Biochemist: An arginine sits at the end of an acid-rich helix in our target, molybdenum cofactor biosynthesis protein B.

The target sequence is MKAGVLTVSDKGARGEREDLSGKILMEKLSEAGFEVAAYEIVPDEYEEIVALLVDWADRLQLPLILTTGGTGLSPRDVTPEATRAVLEKEIPGIAETLRAKGLEHTPYSMLSRGLAGIRRKSLIINLPGSPRAVEEAWEVLSPVLRHAIEKIQGSEAECARG

The starting minibinder is SRMARIERIMAEYDPDAADEARALFERVMEEQKEKVAAGEIPPAPEGELSEEMRREFGAQLIELYQRKAREYLERKYAEQQ

Backbone model:
């Protein structure tokens, strides 16, 4: 199974911050048997996030796309808005569970605006920006990712054969 | 530089796709100038899109990608025979 990791960070895109969260995600994905086929760091710019999500879903047809960063309350935080623009179906339970897991560690988890959903045959999930929050999110996601992807691709393939 | 990533990605689709994305951006920039001149939206910094115009560009960009991806996959499929 192929996956993409998209880090959304103004400082990361300028080379002013090491992308610890993206590195953790790539390591966790590889340990779980995913091939990290795409990895990019982009600034918190709506159109650049949209461009990569659509390209990875539509051309590269990646089964899994994980984003990290840009999900808070800052005026610069636009990852959820870009993600909603490209999703065809939303999966509220993923985002709800990620926030619930985060609440075990901080009340600020309730302020996260991350989304998860489906575009074409791709599962797209917004993750928080900090390395610790990414590790916590992975613990929740890893048991269900393969099943979710198989459902999206099996159901979608059979329904879309028209 | 703002368009550099988008143009690089579009070039993977076909030789004209990067130019089409650039032309789309330029049309949206022109529309912004017209709306600013008409007093419909506030001015934006030189070379930049307002939030409203970024959403418009994003919506049209999604449509362009969707079309180019379909054409790309159809061509790739035909090459496999």
């Amino acid at each position: 199974m192929k996956a993409g990791v998209l880090t959304v960070s103004d400082k990361g895109a300028r080379g002013e911050r090491e992308d610890l969260s993206g590195k953790i995600l790539m390591e966790k994905l590889s340990e779980a048997g995913f091939e990290v086929a795409a990895y990019e760091i982009v600034p918190d710019e709506y159109e650049e996030i949209v461009a990569l999500l659509v390209d990875w879903a539509d051309r590269l047809q990646l089964p899994l796309i994980l984003t990290t960063g840009g999900t808070g309350l800052s005026p610069r935080d636009v990852t959820p808005e870009a993600t909603r623009a490209v999703l065809e179906k939303e999966i509220p339970g993923i985002a709800e569970t990620l926030r619930a897991k985060g609440l075990e560690h901080t009340p600020y988890s309730m302020l996260s605006r991350g989304l998860a959903g489906i575009r074409r045959k791709s599962l797209i999930i917004n993750l928080p920006g900090s390395p610790r929050a990414v590790e916590e999110a992975w613990e929740v996601l890893s048991p269900v990712l393969r099943h979710a992807i198989e459902k999206i691709q099996g159901s979608e393939a059979e329904c879309a054969r028209g | 530089s703002r368009m550099a990533r988008i143009e690089r990605i579009m070039a993977e689709y076909d030789p004209d796709a990067a130019d089409e994305a650039r032309a789309l951006f330029e049309r949206v920039m022109e529309e912004q100038k017209e709306k600013v001149a008409a007093g419909e939206i506030p001015p934006a910094p030189e070379g930049e899109l307002s939030e409203e115009m970024r959403r418009e560009f994003g919506a049209q960009l999604i449509e362009l990608y969707q079309r180019k991806a379909r054409e790309y996959l159809e061509r790739k499929y035909a090459e496999q025979q």

How do they meet?

Structural biologist: Binder helices 1 and 3 lie against that target helix, from E47 past A51 and D55 to the arginine, R59. All structures and binding outcomes here come from computer models, with nothing measured. Each variant is built on, and compared with, the current lead.

Biochemist: Binder I6, in helix 1, rests against target E47. What does I6F do?

Structural biologist: It comes out far behind in the prediction, with no reliable placement on the target. The ring may be too bulky there.

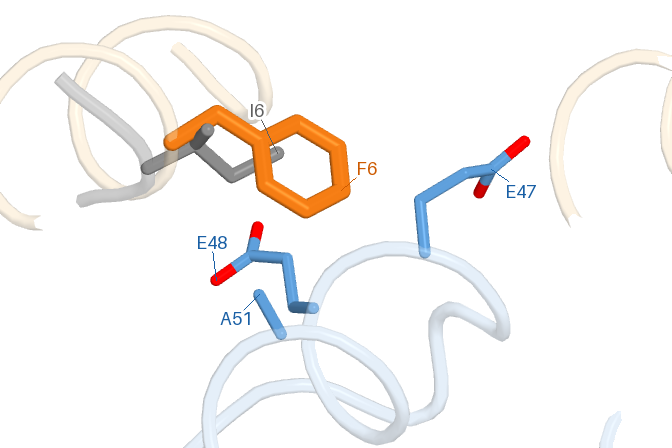
I6F near target E47, E48 and A51, with the old side chain gray, the new one orange and target residues blue. Each close-up shows one of several predicted models, with close polar atoms joined by dashes; only those that persist from model to model count as bonds in the text.

Biochemist: In helix 3, Y72 lies against target R59. What about Y72F?

Structural biologist: Predicted affinity is lower, and the binding geometry becomes uncertain. Only the hydroxyl is removed, so a polar tip may suit the arginine's surroundings.

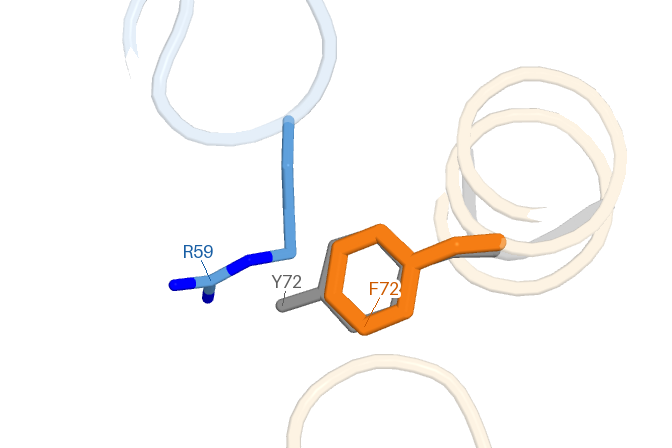
Y72F beside target R59.

Biochemist: Y13, in helix 1, touches target D55 and R59 and hydrogen-bonds to D55. How does Y13E fare?

Structural biologist: It ranks far lower, without a dependable pose. Losing the ring while bringing negative charge toward D55 is a plausible cause.

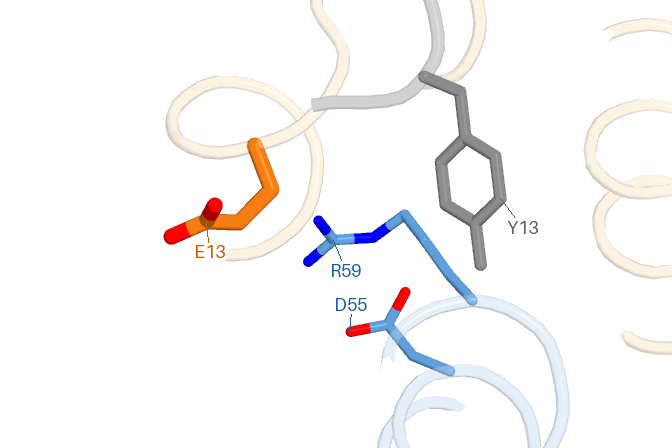
Y13E laid onto the earlier pose, with target D55 and R59.

Biochemist: And Y13F, at the same spot?

Structural biologist: That ranks lower. Phenylalanine keeps target R59 but loses both the hydrogen bond and the packing with D55, and letting go of D55 altogether probably costs it.

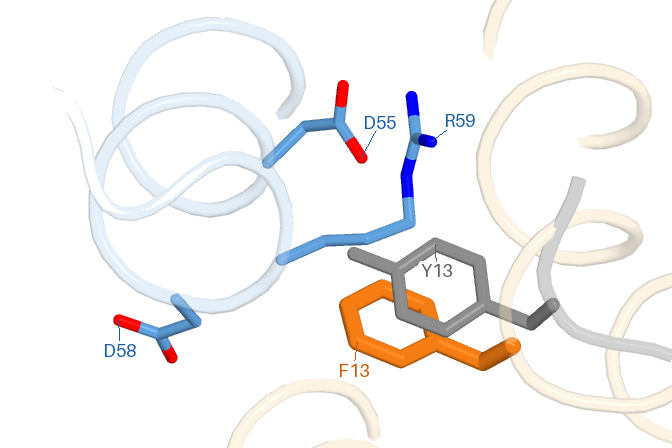
Y13F with target D55, D58 and R59.

Biochemist: I62, in helix 3, nestles against target V50, A85 and V86. What happens with I62E?

Structural biologist: The modelled interface deteriorates sharply, and no clear arrangement emerges. That nonpolar patch presumably cannot compensate a carboxylate for losing its water.

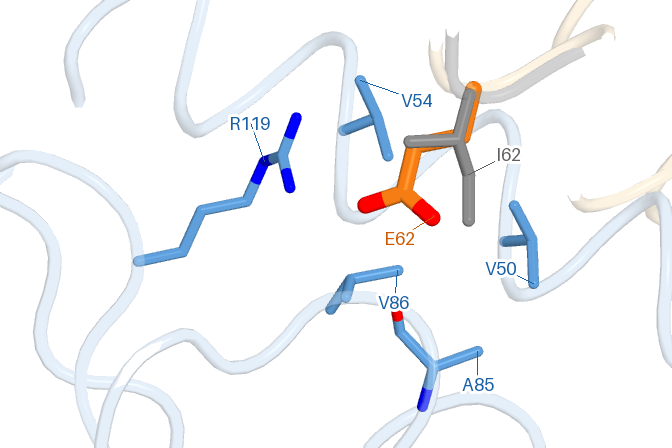
I62E overlaid on the earlier pose, among target V50, V54, A85 and V86.

Biochemist: Q66, a turn along, grazes target D58 and R119. What about Q66K?

Structural biologist: Predicted affinity is much lower, with the docking unresolved. Repulsion between lysine and target R119 could be responsible.

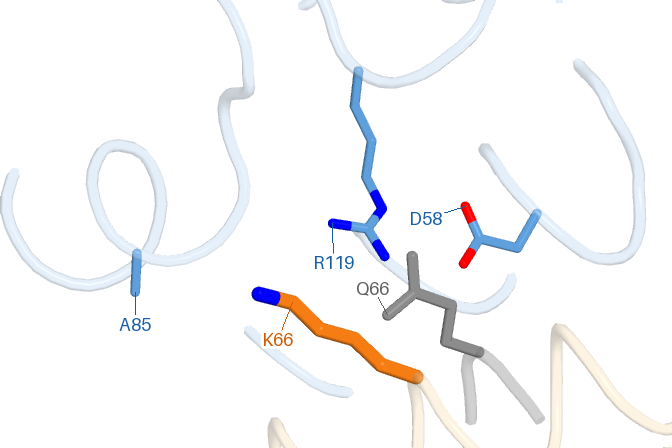
Q66K near target D58, A85 and R119.

Biochemist: Y13F+R55E changes the tyrosine contacting target D55 and R59, plus a helix 3 arginine that brushes target Y46. Where does it land?

Structural biologist: Behind the current lead. Binder F13 retains only target R59, and E55 finds no lasting partner. Y13F alone also falls behind, so the effect of R55E is unclear.

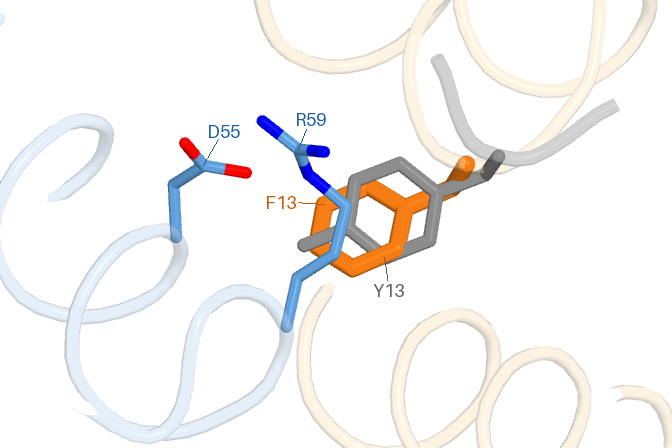
The Y13F replacement beside target D55 and R59.

Biochemist: Take I62M+L73V, both in helix 3. I62 covers the nonpolar patch, while L73 skims target D58, R59 and Q61.

Structural biologist: The pair ranks far lower and cannot be placed with confidence. Both side chains change shape, but this variant cannot separate their effects.

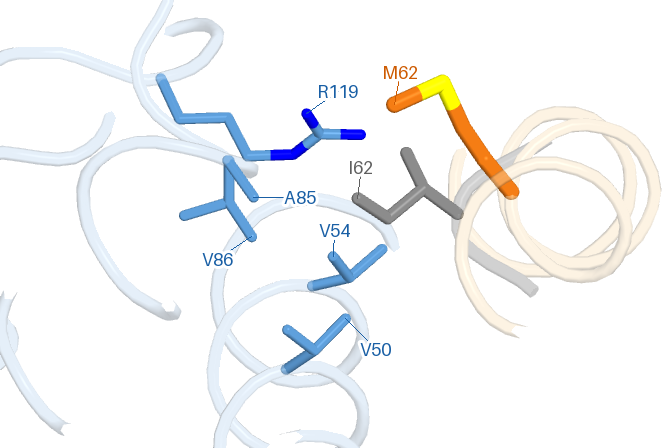
I62M superimposed on the earlier pose, with target V50, V54, A85 and V86.

Biochemist: What of I9E+Q80L? I9, in helix 1, contacts target A51, L52 and D55; Q80, ending helix 3, has no regular partner.

Structural biologist: It falls far behind in the prediction, its pose uncertain. I suspect an acid facing target D55, though Q80L could contribute.

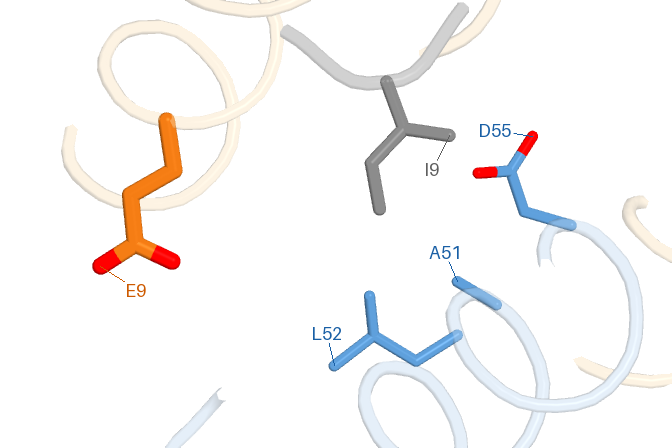
I9E laid onto the earlier pose, facing target A51, L52 and D55.

Biochemist: Y77, late in helix 3, makes no consistent contact with the target. And Y77R?

Structural biologist: Predicted affinity is higher, and this becomes the current lead. The arginine has no stable partner either, so contacts don't explain the gain.

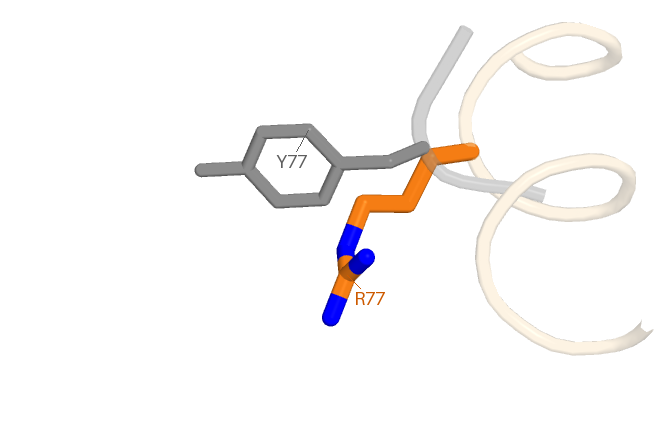
Y77R, with no target residue close enough to draw.

Biochemist: Now I9R+L73H. I9 sits against target A51, L52 and D55, and L73 here leans on target Q61.

Structural biologist: The modelled interface improves, and both replacements carry forward. Binder R9 lies along target L52 and D55. H73 hydrogen-bonds to the target backbone at D58 and R59, and to Q61, which it also rests on. Binder I6 gains target A51, while binder R5 loses target E40, I41 and V42. Positive charge near D55 and the histidine's hydrogen bonds could each help.

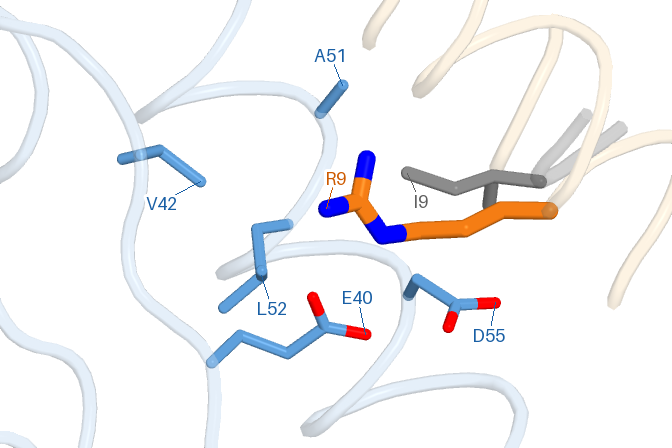
I9R among target E40, V42, A51, L52 and D55.

Biochemist: What does H73L do, with leucine replacing that hydrogen-bonding histidine?

Structural biologist: It ranks lower, so H73 stays. Leucine keeps only the packing against target Q61. This isolates a benefit from histidine, probably its hydrogen bonds, which a hydrocarbon side chain cannot make.

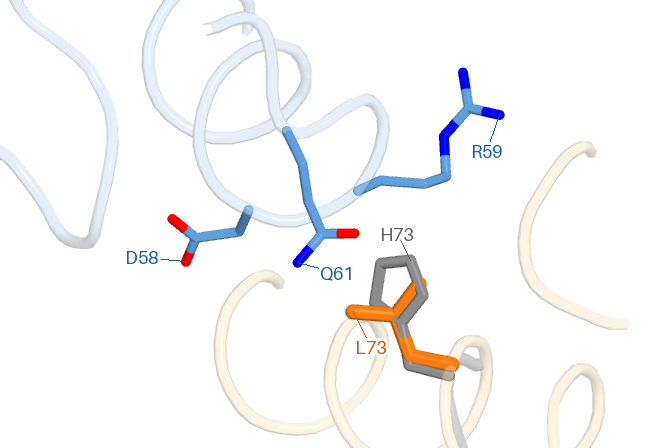
H73L beside target D58, R59 and Q61.

Biochemist: In helix 3, R55 now rests on target Y46, and G58 lightly touches target Y46 and V50. How about R55K+G58M?

Structural biologist: Predicted affinity is far lower, with no trustworthy pose. Methionine may crowd a gap that glycine leaves open, but the lysine could matter too.

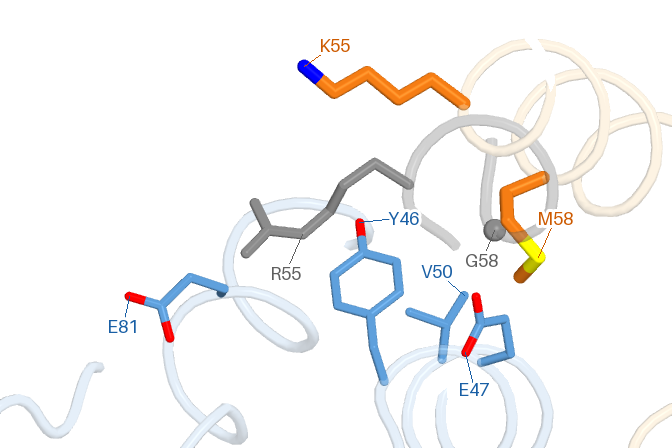
R55K+G58M near target Y46, E47, V50 and E81.

Biochemist: Y65, midway along helix 3, covers target A51, V54 and D55. What does Y65M give?

Structural biologist: It comes out ahead in the prediction and becomes the current lead. Methionine covers the same residues. Binder R9 gains packing with target A51 and a salt bridge to D55, while binder I6 loses A51. A slimmer, flexible side chain may let R9 settle in.

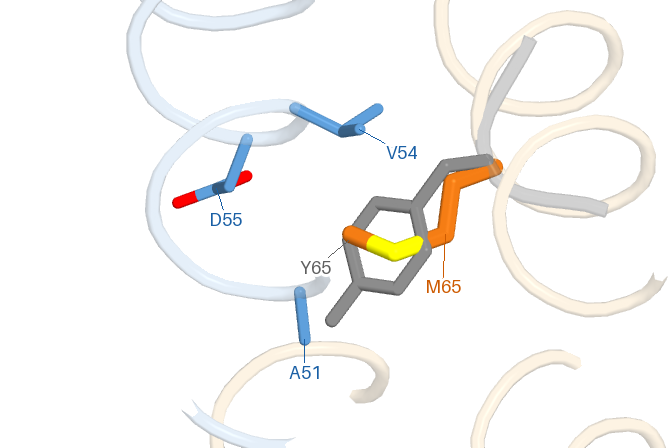
Y65M against target A51, V54 and D55.

Biochemist: Binder Q66 just reaches target D58, R119 and R120. And Q66M?

Structural biologist: The ranking is essentially unchanged, so Q66 stays. Methionine only grazes target D58 and R119, and binder I6 picks up target E48. This edge seems to accept a neutral side chain more readily than lysine.

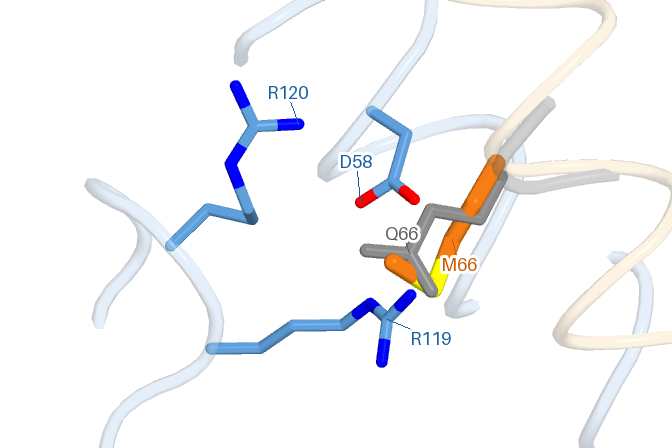
Q66M near target D58, R119 and R120.

Biochemist: Binder Y13 still hydrogen-bonds to target D55 and touches R59. How does Y13F do in this background?

Structural biologist: It comes out about level, and Y13 is kept. Phenylalanine now packs against both D55 and R59, and binder I6 gains target E48. Retaining that D55 packing may be why the hydroxyl is dispensable here.

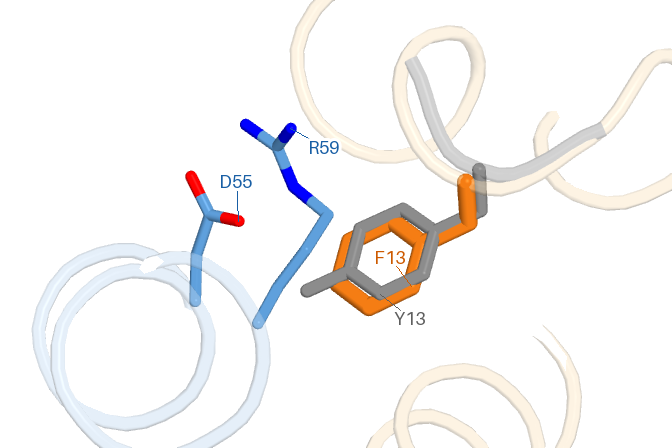
Y13F alongside target D55 and R59.

Biochemist: Binder I62 now contacts target V50, V54, A85 and V86. What about I62M alone?

Structural biologist: Predicted affinity is about the same, and the current lead stands. Methionine trades target V50 for R119, and binder H73 gains a hydrogen bond to target Q61. Either nonpolar side chain seems to fit. That casts suspicion on L73V in the earlier pair, although the background differs.

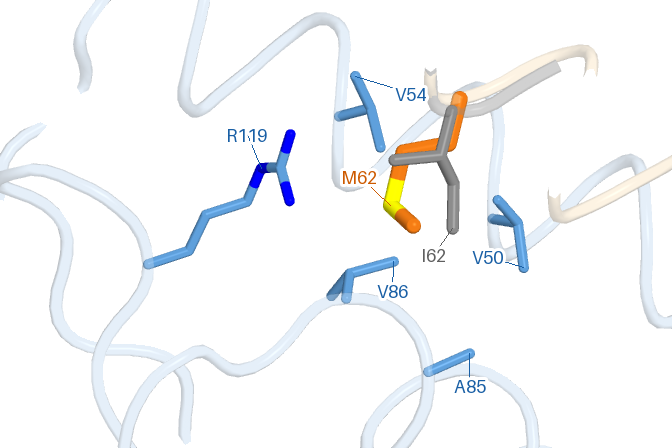
I62M among target V50, V54, A85, V86 and R119.

Biochemist: Which design ranks highest overall?

Structural biologist: The one carrying I9R+Y65M+L73H+Y77R, far ahead of the start in the prediction and with a confidently modelled interface.

Its sequence is SRMARIERRMAEYDPDAADEARALFERVMEEQKEKVAAGEIPPAPEGELSEEMRREFGAQLIELMQRKAREYHERKRAEQQ

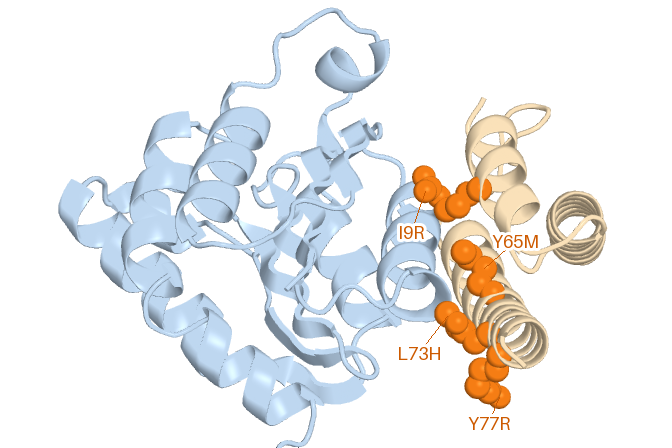
The whole final complex, target pale blue and binder pale orange, with side chains that differ from the start as orange spheres.

Biochemist: So what does this target want from a binder?

Structural biologist: The predictions favor a nonpolar center bordered by arginines that meet the target's acids. Binder position 62 suits isoleucine or methionine against target V54, A85 and V86, and 65 prefers methionine to tyrosine. Binder R2 and R54 pair with target E45 and E47, binder R5 with target E48, and binder R9 with target E40 and D55.

Around target R59, they favor an aromatic ring at binder 13, tyrosine being the safer choice, along with tyrosine at 72 and histidine at 73 to hydrogen-bond to the target backbone. Arginine at 77 is favored without an evident contact.

They disfavor glutamate at binder 13 and 62, and probably at 9, as well as lysine at 66, phenylalanine at 6 and possibly added bulk at 58.